# Tuning a minibinder against a DUF1653 protein

The target is a DUF1653 domain-containing protein from Lachnospiraceae, and the binder is an 89-residue miniprotein. All structures and outcomes here are computed, not measured.

Target sequence: MHMEHHIPQKGECYRHFKGNRYQVLAVASHSETAQQLVVYEGLYGEHPVYARPLEQFMSRVDREKYPDTAQEFRFQLEGEDGDPIGEERSLIMEFLDLDTKEEKVEFLQRERMNMTEDFLSAAAMSLDYVENSEDLDLRYEGLMHYLKTLIRFENRRGR

Starting binder: QPPTFTITPIDDPNVPASYRRIEDGVVTISANADNAAVQAVVDRAAKEPGGVEALMRAVVHVVRDAKAPEKRRFRRVLKRLLRALLAAR

The binder docks through its second and third helices. On helix 2, Glu53, Met56, Val60 and Val63 cover a patch formed by the target's Met93, Leu96, Met125 and Ser126, while His61 and Arg64 reach target Asp128. On helix 3, Arg75, Arg76 and Lys79 pair with the target's Asp97, Glu78 and Glu87, respectively, and Leu82 and Leu86 rest against target Ile92 and Asp118.

Each step changes the best design so far, called the reference, and is judged against it.

## Step 1: R64Q and R76H

After R64Q and R76H, the binder is predicted to roughly match the reference in affinity. On helix 2, Gln64 gives up the salt bridge to target Asp128, but still hydrogen-bonds to the backbone of target Ser126 and adds a bond to target Lys104. On helix 3, His76 loses both the attraction to target Glu78 and the repulsion from target Arg15. The pose shifts, and gains may offset losses. Neither change is kept.

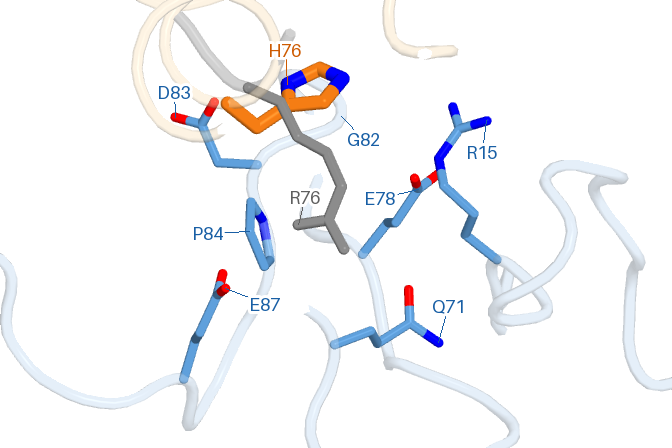
R76H near target Arg15, Glu78 and Pro84, with the old side chain gray, the new one orange and target residues blue. Dashes in these pictures mark polar contacts in a single prediction; the text counts only contacts that most of the models share.

## Step 2: H61R

Predicted affinity increases with H61R. His61 hydrogen-bonds to target Asp128 and the backbone of target Met125, whereas Arg61 forms a salt bridge with Asp128 in a shifted pose. A long, reliably positive side chain probably suits this carboxylate better than a mostly neutral histidine. The variant becomes the reference.

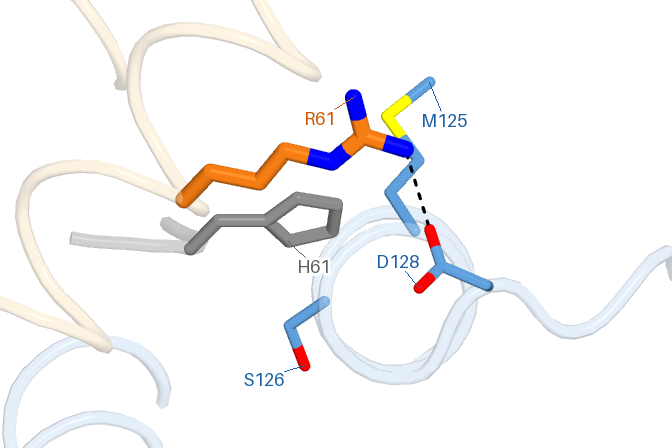
H61R beside target Met125, Ser126 and Asp128.

## Step 3: A33L, D34N, R72Q and R75N

Together, A33L, D34N, R72Q and R75N probably impair binding severely, and the model cannot place the binder reliably. In the reference, loop positions 33 and 34 have no lasting target contact. Arg72 leans on target Asp81, while Arg75 bridges target Asp83 and Asp97 and lies against Met93. Removing positive charge from this acidic area is a plausible cause, though no change is isolated. All are dropped.

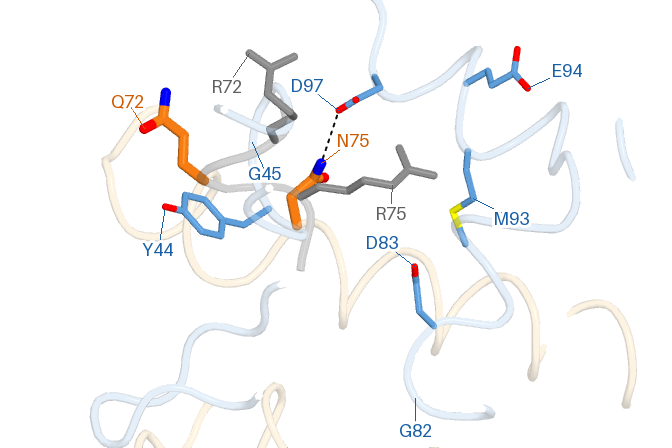
R75N and R72Q with target residues including Asp83, Met93 and Asp97.

## Step 4: K47A

In the K47A variant, modelled recognition of the target about equals that of the reference. Neither lysine nor alanine at this helix 1 position holds a target contact, although binder Arg57 now settles against target Met125. The reference stands.

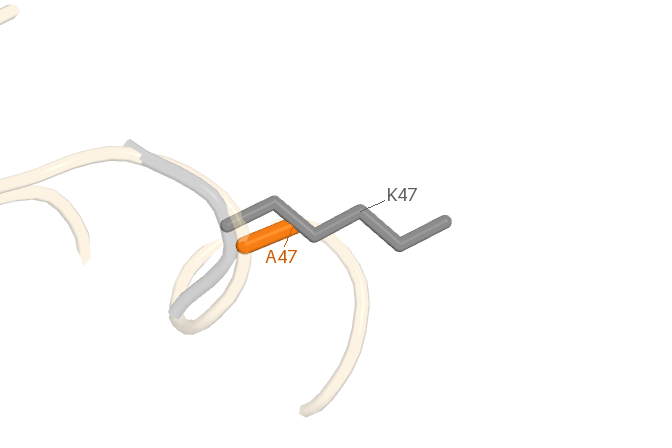
K47A, with no target residue close enough to draw.

## Step 5: N14D and N35D

According to the structural model, N14D with N35D greatly decreases binding. Loop residue Asp14 newly grazes target Lys18 and Asn20, while Asp35, on helix 1, loses the asparagine's contact with target Ala70. These small differences hardly explain so large a drop. The pair is discarded.

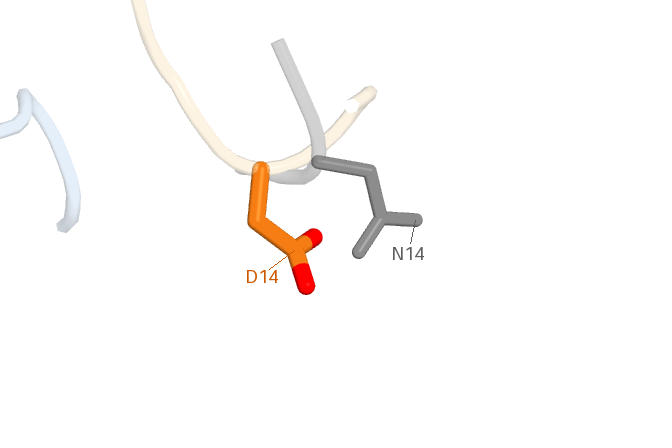
N14D, with no target residue within drawing range.

## Step 6: R61F and L82V

After R61F and L82V, the binder shows a large predicted loss in affinity, with no dependable docking. Phenylalanine cannot reproduce Arg61's salt bridge to target Asp128, and the shorter valine may not reach target Ile92 as Leu82 does. Either could be responsible, and neither is kept.

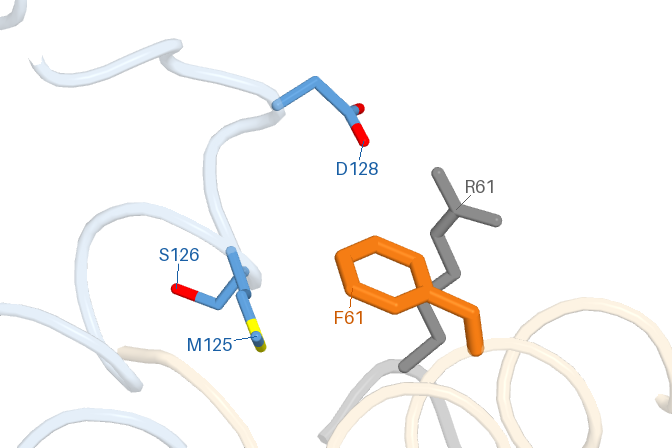
R61F, laid onto the earlier pose, beside target Met125, Ser126 and Asp128.

## Step 7: P13A and R57K

Computed affinity decreases following P13A and R57K. Loop position 13 has no stable target contact either way, and both side chains at helix 2 position 57 only brush target Met125. The pose moves and binder Arg76 leaves the like-charged target Arg15, but the contacts do not explain the decline. The reference is unchanged.

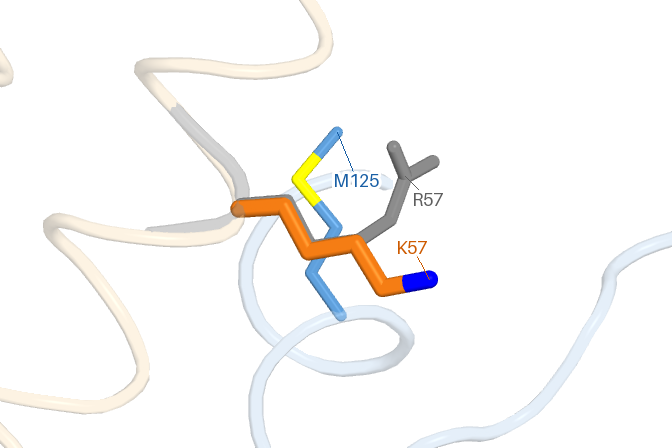
R57K near target Met125, with the old binder laid onto the new pose.

## Step 8: R75V and R80E

R75V with R80E probably weakens binding drastically, leaving the docking uncertain. Valine cannot make Arg75's salt bridges to target Asp83 and Asp97. Glu80 reverses the charge of a helix 3 residue that only skims target Ala70. As in step 3, a large loss accompanies the removal of Arg75, which suggests that it matters without isolating it. Both changes are dropped.

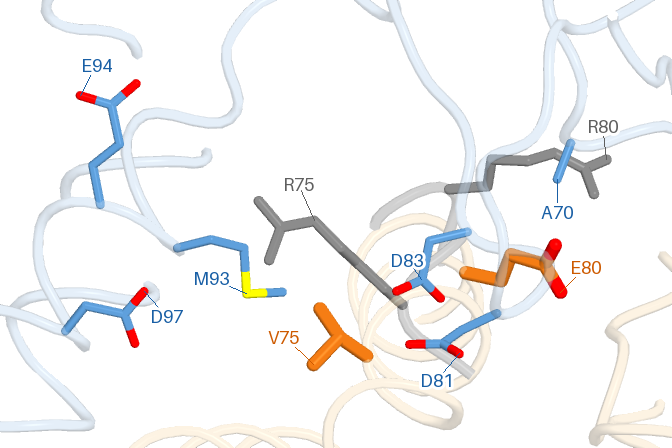
R75V and R80E with target residues including Ala70, Asp83, Met93 and Asp97.

## Step 9: S30P, K47A, V62Q and A68G

In the variant combining S30P, K47A, V62Q and A68G, predicted recognition improves over the reference. None of these positions holds a target contact before or after. Elsewhere, binder Asn32 now nestles against target Lys18 and bonds to its backbone, binder Arg72 gains a backbone hydrogen bond with target Arg15, and binder Lys79 leaves target Ser90.

Proline stiffens a loop and glycine loosens one, so the changes at 30 and 68 may reposition nearby residues. K47A alone was neutral, and no single change can be credited. All four enter the new reference.

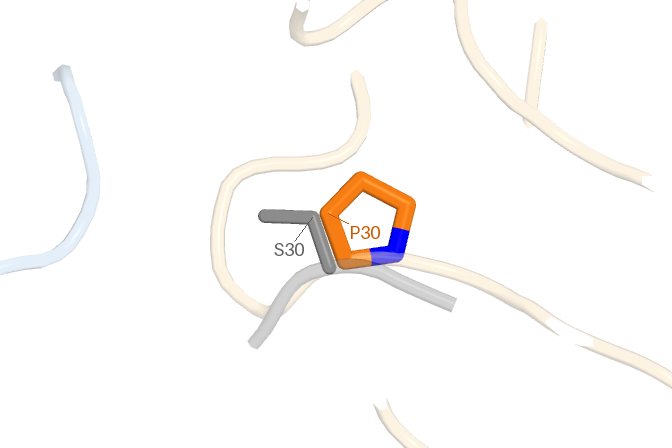
S30P, with no target residue near enough to show.

## Step 10: P13K, D34A, R76E and R80Y

According to the model, P13K, D34A, R76E and R80Y together decrease binding. In the reference, Pro13 grazes target Asn20, Asp34 touches the like-charged target Asp68, and Arg80 meets target Ala70. Arg76 now pairs with target Asp83 and Glu87, which a glutamate would tend to repel. None of the replacements keeps a lasting contact, and binder Asn32 loses target Lys18 as the pose shifts. The set is discarded.

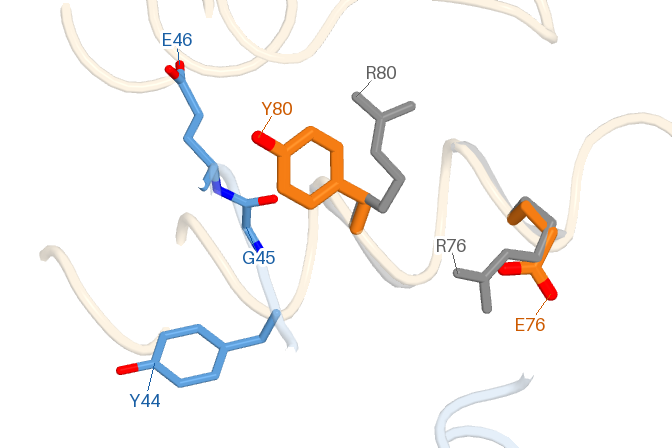
R76E and R80Y near target Tyr44, Gly45 and Glu46, with the old binder laid onto the new pose.

## Step 11: D34T and N35D

After D34T and N35D, the binder is expected to bind about as well as the reference. Thr34 removes the charge conflict with target Asp68 and lightly touches target Lys18. Asp35 trades hydrogen bonds with Asp68 for one to the backbone of target Ala70, which binder Arg80 no longer contacts. Relieved repulsion may balance the lost contacts. The reference stands.

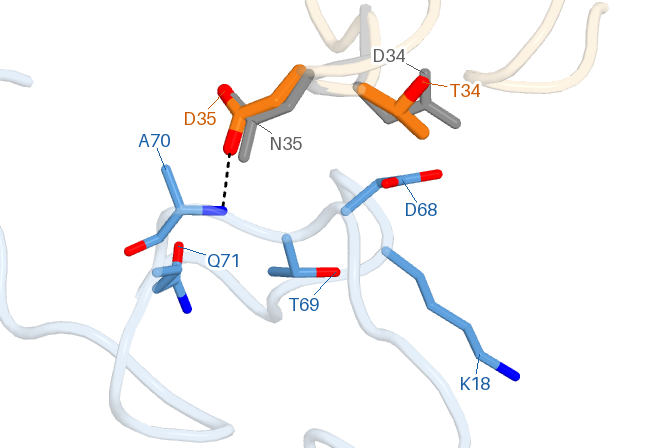
N35D and D34T near target Lys18, Asp68 and Ala70, with the old binder laid onto the new pose.

## Step 12: P49G

Predicted affinity is maintained following P49G. This loop position makes no persistent target contact with either residue, and the added flexibility seems tolerated. The change is not kept.

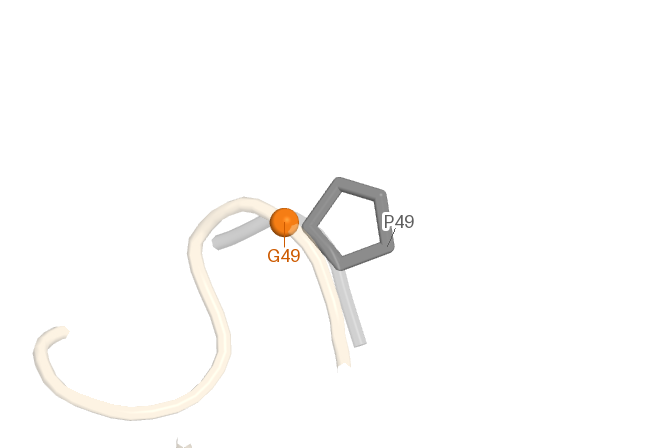
P49G, with no target residue close enough to draw.

## Step 13: N35W, R72Q, R75H and K79R

N35W, R72Q, R75H and K79R together probably impair binding. In a shifted pose, bulky Trp35 leaves target Asp68 and Ala70 for Arg15, Arg21 and Gly82, taking over much of Arg72's former site, while Gln72 disengages.

His75 and Arg79 still touch target Met93, and His75 hydrogen-bonds to target Asp97, but the salt bridges from both positions disappear. Arg79 is still positive, so placement seems to matter as well as charge. None is carried forward.

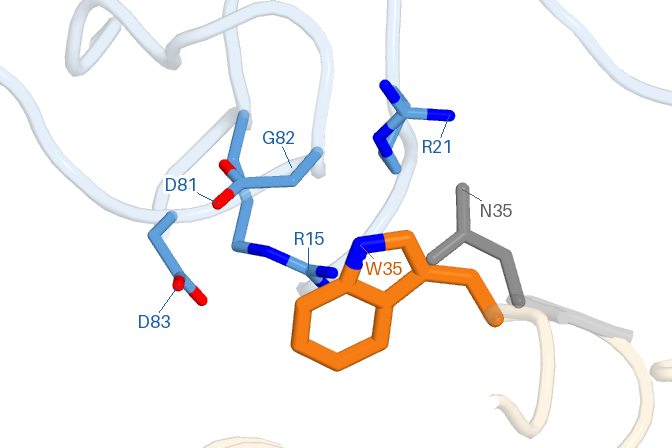
N35W near target Arg15, Arg21 and Gly82, with the old binder laid onto the new pose.

## Step 14: R61L and V63L

In the R61L and V63L variant, modelled recognition is far poorer than in the reference. Leu61 cannot form a salt bridge and only skims target Asp128. Leu63 meets target Met93 and Leu96 as valine does, though its bulk may help shift the pose, which costs binder contacts with target Lys18 and Asp68. The lost charge at 61 is a likely contributor, consistent with steps 2 and 6. Both changes are dropped.

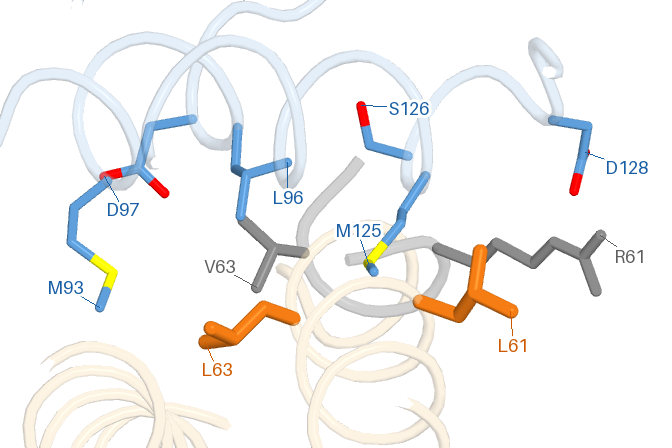
V63L and R61L with target residues including Met93, Leu96 and Asp128.

## Step 15: N14D and D34N

According to the structural model, N14D with D34N increases binding. Asp14 comes just within reach of the positive target Lys18. Asn34 stays against target Asp68, replacing charge repulsion with a hydrogen bond to its backbone. This may outweigh the backbone bonds that binder Asn32 and Asn35 lose.

Each change appeared earlier in a much poorer combination, so their effects may depend on context, and neither is isolated here. Both are kept.

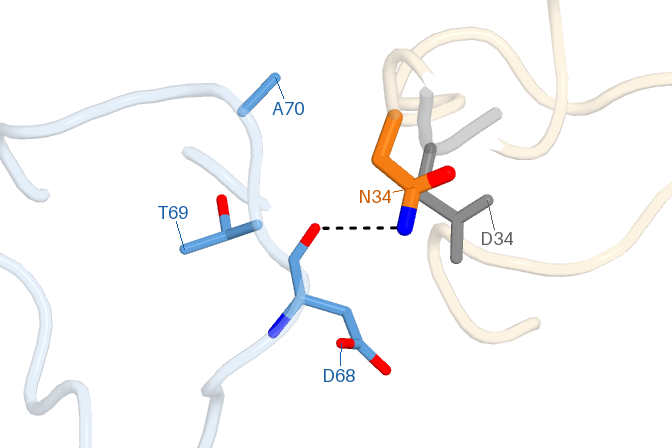
D34N beside target Asp68, Thr69 and Ala70.

## The final design

The best design comes from step 15 and carries N14D, S30P, D34N, K47A, H61R, V62Q and A68G. Its interface is confidently modelled, and its predicted binding is far better than that of the starting design.

Final binder: QPPTFTITPIDDPDVPASYRRIEDGVVTIPANANNAAVQAVVDRAAAEPGGVEALMRAVVRQVRDAKGPEKRRFRRVLKRLLRALLAAR

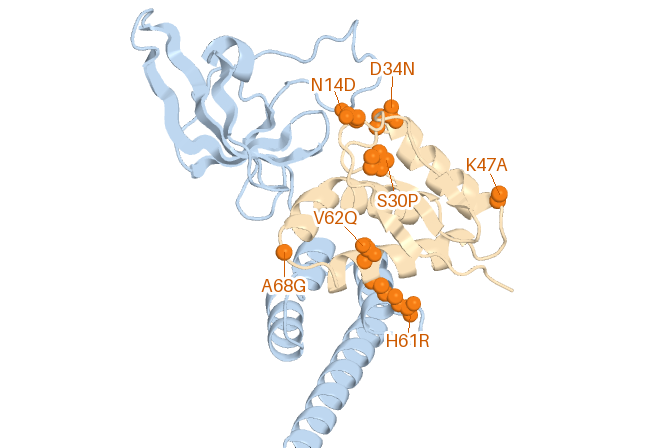
The final complex, with the target pale blue, the binder pale orange and side chains that differ from the start as orange spheres.

## What this target wants

The predictions favor a hydrophobic contact surface flanked by positive charges. Binder Met56, Val60, Val63 and Leu82 cover the target's Ile92, Met93, Leu96 and Met125. Arginine at binder position 61, facing target Asp128, is the only gain traced to a single change. Binder Lys71, Arg75 and Lys79 engage the acidic target residues Asp83, Glu87 and Asp97, while binder Arg89 pairs with target Asp118.

At the rim, binder Arg72 and Arg73 hydrogen-bond through their backbones to target Arg15, and a neutral, polar residue at binder position 34 appears to suit target Asp68. Loop changes away from the interface may also help. Although the evidence comes from combined changes, the predictions argue against hydrophobic residues at binder position 61, replacing Arg75, and acidic residues on the contact face of helix 3.